Biochemist: How does the starting design, a 66-residue minibinder, sit on its target, a hemerythrin family protein from Geothrix?

The target is: MAFLSWHQRFSVGHAEIDQQHRRLFELVNHFDDVIQMGMPGELPHIVEDIISLGDAHFRFEEGVIQDTGFPRVAEHRKMHAELLDQIRVMQTRLMAGGHVSHKAVVRFLADWLTNHILREDMEYKPYLRT

The starting design is: LIELIKKANFSPSEWKTLYKIAQKLFMYYFEYADENGGDKDAEKAMDLLLDIKQVAREKMDELERQ

Structural biologist: All the structures and binding effects here come from computation rather than measurement. The binder uses its second and third helices. Its Phe26, Met27, Phe30 and Leu50 cover a hydrophobic patch that includes the target's Met90, Val100, Ala104 and Phe108. Around them, charged side chains pair with the target's Arg93, Arg107, Asp111, Arg119 and Glu120.

Biochemist: In the first trial, is the binder predicted to attach better after Asp51His?

Structural biologist: No, less well. Asp51, on helix 3, forms a salt bridge with target Arg107, whereas histidine finds no steady partner. Losing that charge pair probably hurts, even though binder Lys16 gains a bridge to target Glu75. The starting design remains the running best.

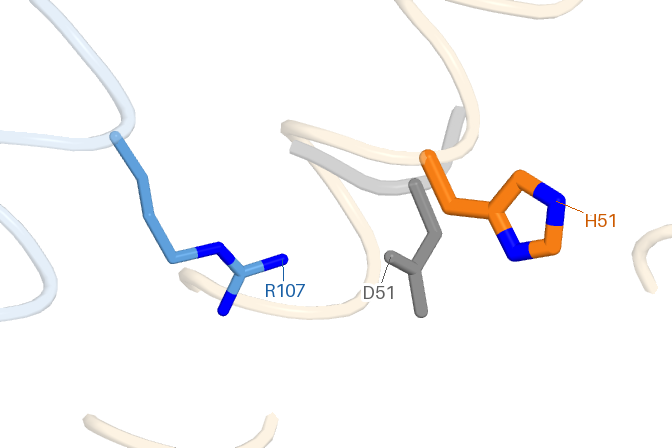
Asp51His beside target Arg107, with the old side chain gray, the new one orange and the target blue. Throughout, dashed lines are the polar contacts of just the one model drawn; only those that persist from model to model count as bonds in the text.

Biochemist: Is the variant with Phe26Asp and Glu64Arg a stronger binder?

Structural biologist: No, it is predicted to be far weaker, and it sits differently. Phe26, on helix 2, normally rests against target Met90, Ala104 and Phe108; the aspartate instead pairs with target Arg23, near the like charge of target Glu26. On helix 3, position 64 trades its bridge to target Arg119 for a hydrogen bond to target Gln36's backbone. Either mutation could be responsible.

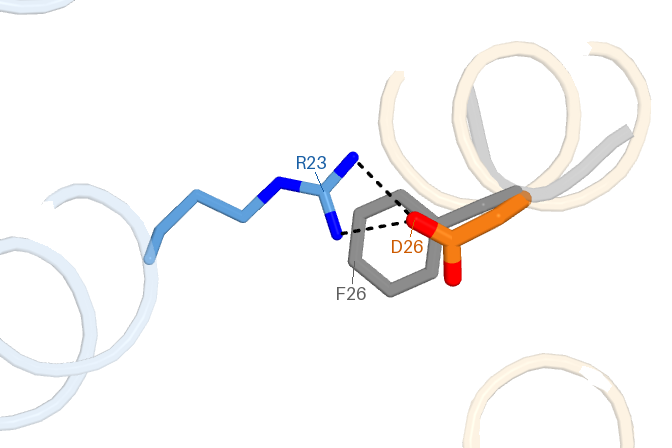
Phe26Asp and target Arg23, with the old binder laid onto the new pose.

Biochemist: What's the likely effect of Glu31Thr with Glu43Ile?

Structural biologist: A predicted gain in binding, so this becomes the running best. Glu31, on helix 2, touches target Val89 and bridges to Arg93; threonine only grazes them. Position 43, on helix 3, has no steady contact before or after. Binder Asp34 newly meets target Gly98, but the contacts don't clearly explain the gain or show which mutation supplies it.

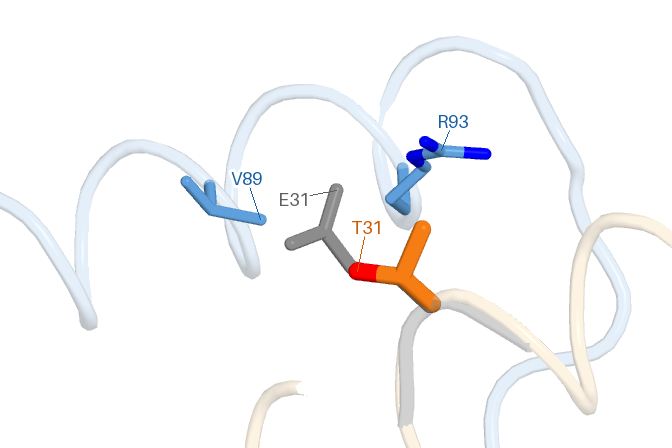
Glu31Thr with target Val89 and Arg93.

Biochemist: On that background, is Tyr19Trp with Phe30Val expected to enhance or reduce affinity?

Structural biologist: It is expected to reduce it greatly. Both sit on helix 2, where Tyr19 hydrogen-bonds to target Asp111 and Asn115, and Phe30 nestles among target Met90, Arg93, Val100 and Val105. The variant shifts position: tryptophan meets target Phe3, Arg107 and Asp111, and valine lies against target His7 and Phe10.

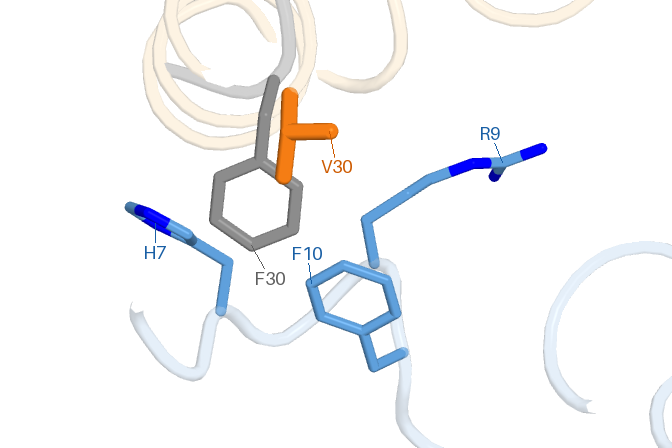
Phe30Val and target His7, Arg9 and Phe10, with the old binder laid onto the new pose.

Biochemist: Does Gln23Ala with Lys24Arg damage binding?

Structural biologist: It does; predicted binding suffers. On helix 2, alanine gives up Gln23's hydrogen bond to target Gln86 and hardly reaches Phe108, while arginine preserves Lys24's bridge to target Glu82. That points toward the lost glutamine, though neither mutation is tested alone.

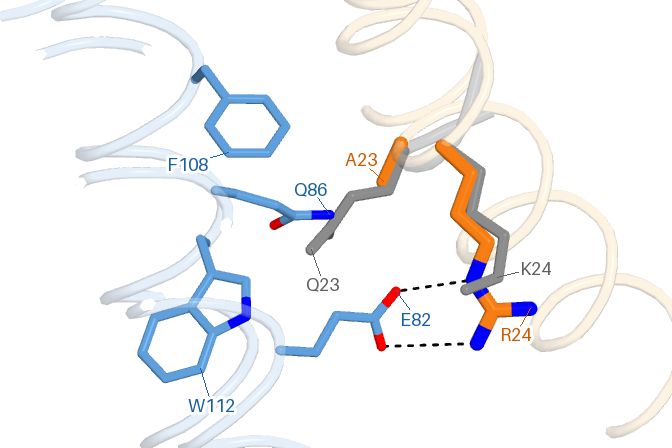
Gln23Ala and Lys24Arg with target Glu82, Gln86, Phe108 and Trp112.

Biochemist: Which way does binding move, if at all, with Glu58Asn?

Structural biologist: Upward: predicted binding improves, and the mutation joins Glu31Thr and Glu43Ile in the running best. Neither residue at this helix 3 position steadily touches the target. However, neighboring Arg57 gains hydrogen bonds to target Thr114, Asn115 and the backbone of Asp111. Removing an adjacent negative charge may free the arginine to engage the target more fully.

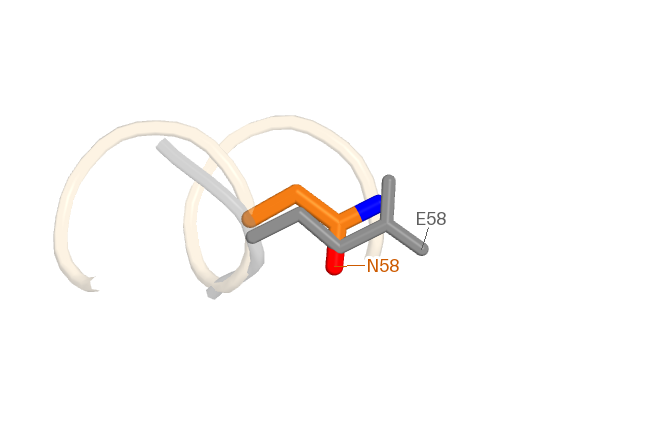
Glu58Asn, with no target residue close enough to be drawn.

Biochemist: Does the binder attach better after Phe30Ile?

Structural biologist: No, it is predicted to attach far less well. Isoleucine still touches target Met90 and Val100 but misses Arg93 and Val105, and binder Phe26 slips off Met90. The smaller, branched side chain apparently cannot fill the space the ring occupies.

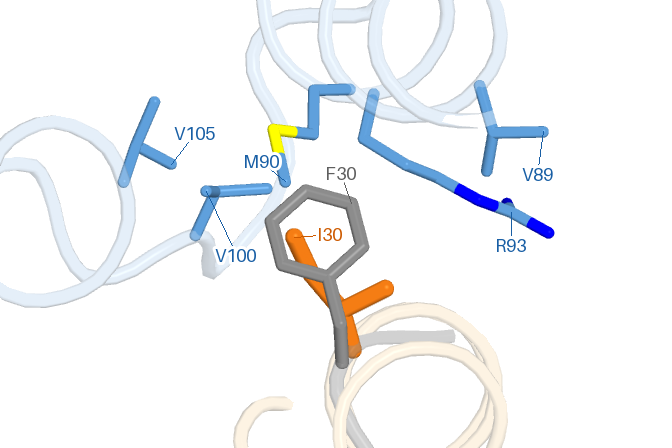
Phe30Ile with target Val89, Met90, Arg93, Val100 and Val105.

Biochemist: Does Phe30Ile together with Met60Trp make a stronger binder?

Structural biologist: No, a much weaker one is predicted. In the running best, Met60 on helix 3 leans on target Arg119. This variant cannot be placed reliably, so its contacts are unknown, but tryptophan evidently doesn't compensate for Phe30Ile.

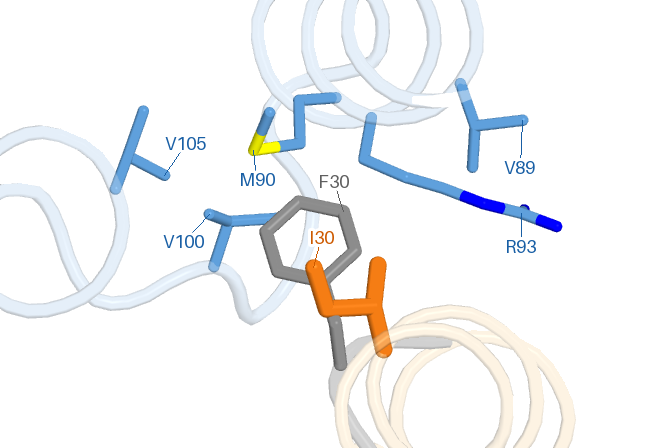
Phe30Ile in the double mutant, with target Val89, Met90, Arg93, Val100 and Val105.

Biochemist: What is likely to come of Ile43Val with Asp61Val?

Structural biologist: A large loss in predicted binding. On helix 3, position 43 loses only a glancing touch with target Ser101, but Val61 cannot replace Asp61's salt bridge to target Arg119. Binder Arg57 also loses its hydrogen bonds to target Asn115 and the Asp111 backbone. I suspect the missing aspartate, without being able to separate the mutations.

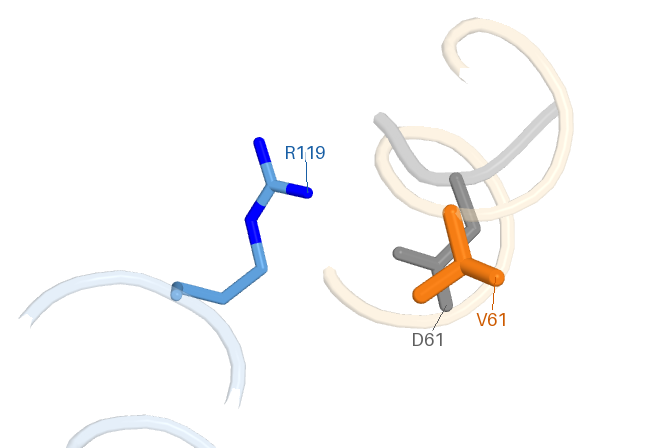
Asp61Val with target Arg119.

Biochemist: Should Asp47Glu raise or lower affinity?

Structural biologist: It is expected to do neither, so the running best keeps Asp47. That helix 3 aspartate bridges to target Arg107, which the longer glutamate merely brushes. This bridge seems dispensable, perhaps because binder Asp51 also pairs with Arg107.

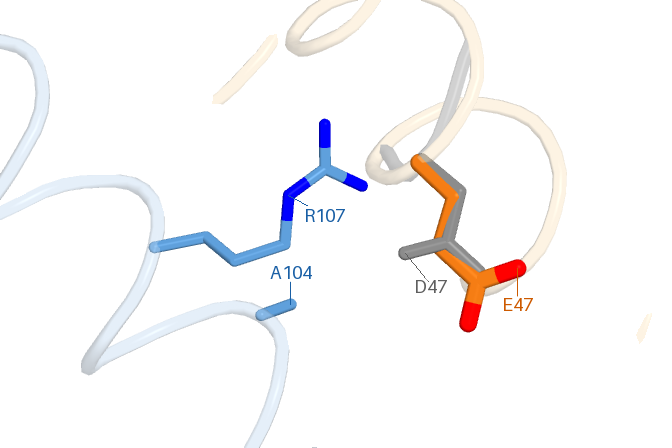
Asp47Glu with target Ala104 and Arg107.

Biochemist: Is binding harmed by Phe26Ile with Thr31Tyr?

Structural biologist: It is; computed binding suffers badly. The ring against target Met90, Ala104 and Phe108 disappears, while a bulky one replaces the threonine near target Val89 and Arg93. No trustworthy arrangement emerges, so there are no new contacts to explain the loss.

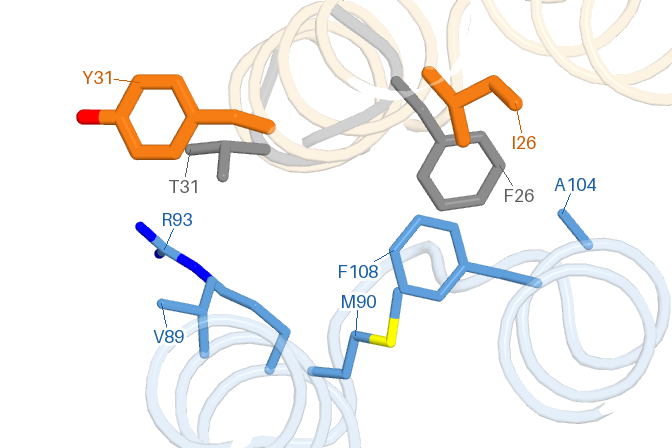
Phe26Ile and Thr31Tyr with target Val89, Met90, Arg93, Ala104 and Phe108.

Biochemist: In which direction do Phe26Tyr and Glu64Gln take binding?

Structural biologist: Steeply downward, in the prediction. Tyrosine keeps the phenylalanine's partners and adds a hydrogen bond to target Ala104's backbone. Glutamine turns Glu64's salt bridge with target Arg119 into a hydrogen bond, and binder Arg57 loses part of its network. Burying a hydroxyl may cost more than its bond repays, or the lost charge may matter.

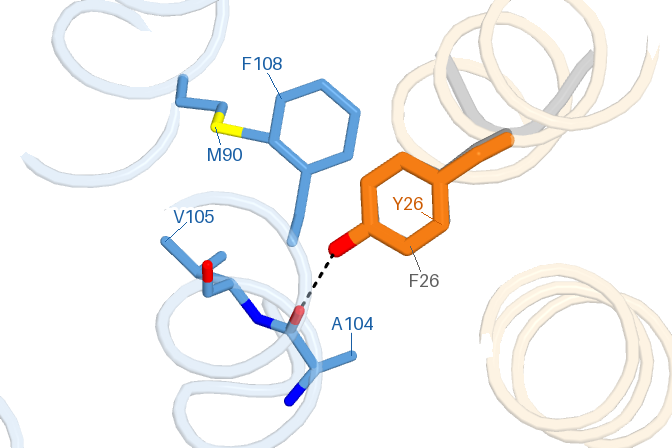
Phe26Tyr with target Met90, Ala104, Val105 and Phe108.

Biochemist: After Lys53Met, does the binder hold on better?

Structural biologist: No, its modelled hold is far weaker. Lys53, on helix 3, lies against target Asp111 and forms a salt bridge with it. Uncharged methionine contacts target Phe108 instead, and binder Gln23 and Phe26 lose touch with target Gln86 and Met90, respectively. Hydrophobic contact seems a poor substitute for this charge pair.

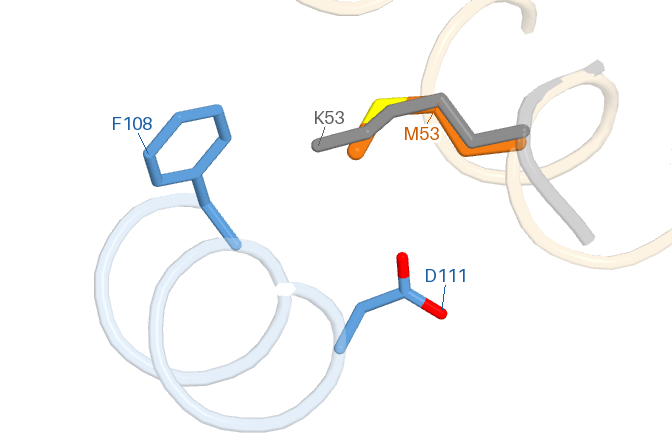
Lys53Met with target Phe108 and Asp111.

Biochemist: Is the Leu50Tyr variant stronger?

Structural biologist: No, it is computed to be much weaker. From helix 3, Leu50 fits against target Ala104, Arg107 and Phe108; tyrosine retains only Arg107. Binder Met46 and Gln54 pick up contacts, but Asp51 loses its bridge to target Arg107. The larger ring probably disturbs the fit.

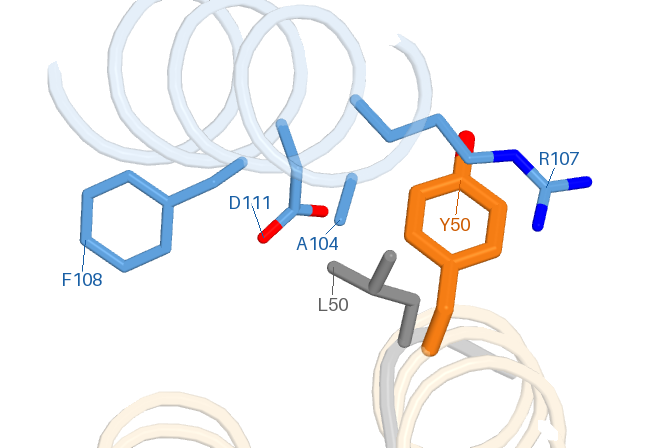
Leu50Tyr with target Ala104, Arg107, Phe108 and Asp111.

Biochemist: What's the likely effect of Phe30Met with Leu50Glu?

Structural biologist: A large predicted loss. Methionine keeps most of Phe30's partners, exchanging target Val105 for Val89. Glutamate hydrogen-bonds to target Phe108's backbone but loses Ala104 and brings negative charge close to target Asp111. Both repulsion and the missing ring could contribute.

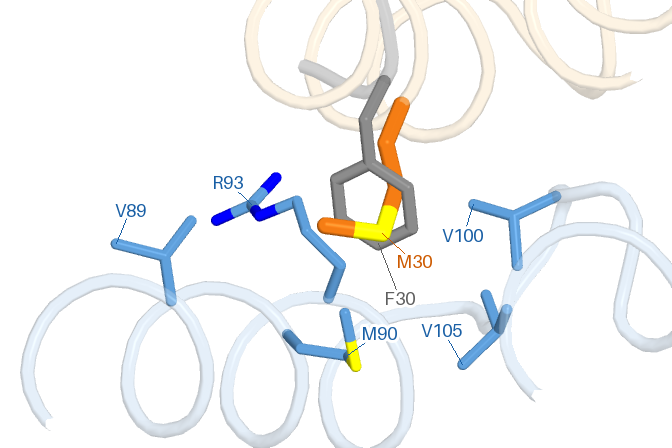
Phe30Met with target Val89, Met90, Arg93, Val100 and Val105.

Biochemist: Is Thr31Glu with Arg57Lys expected to enhance or reduce affinity?

Structural biologist: A sharp reduction is expected. Glutamate restores the original bridge to target Arg93. Lysine keeps Arg57's bridge to target Asp111 and its bond to Thr114, but not the hydrogen bonds to Asn115 and the Asp111 backbone. Arginine's broad guanidinium group may be needed to span that site, though the reversion at position 31 could also hurt.

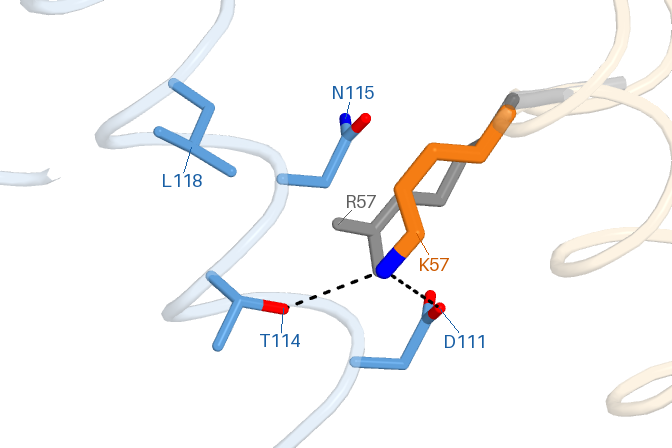
Arg57Lys with target Asp111, Thr114, Asn115 and Leu118.

Biochemist: Which design is best overall?

Structural biologist: The one carrying Glu31Thr, Glu43Ile and Glu58Asn. It is predicted to bind far better than the start, with a confidently modelled interface.

Its sequence is: LIELIKKANFSPSEWKTLYKIAQKLFMYYFTYADENGGDKDAIKAMDLLLDIKQVARNKMDELERQ

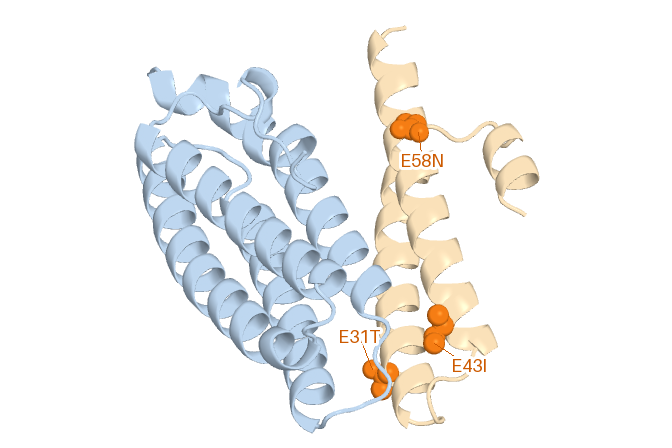
The final complex, with the target pale blue, the binder pale orange and side chains that differ from the start as orange spheres.

Biochemist: So what does this target want from a binder?

Structural biologist: The predictions favor a closely fitted hydrophobic center, with phenylalanines at binder positions 26 and 30 and leucine at 50, alongside the untested Met27. Around it they favor complementary charges: Asp51 for target Arg107, Lys53 and Arg57 for target Asp111, and probably Asp61 and Glu64 for target Arg119. Binder Tyr19 and Gln23 add hydrogen bonds, while Asp34 and Glu35 pair with target Arg93. The evidence is cleanest for Phe30, Leu50, Asp51 and Lys53, each mutated alone.

They argue against shrinking, enlarging or charging the central side chains, or removing those complementary charges. Both predicted gains come with removing glutamates at the margins, so look there, particularly beside a residue like Arg57 that can make more of its place on the target.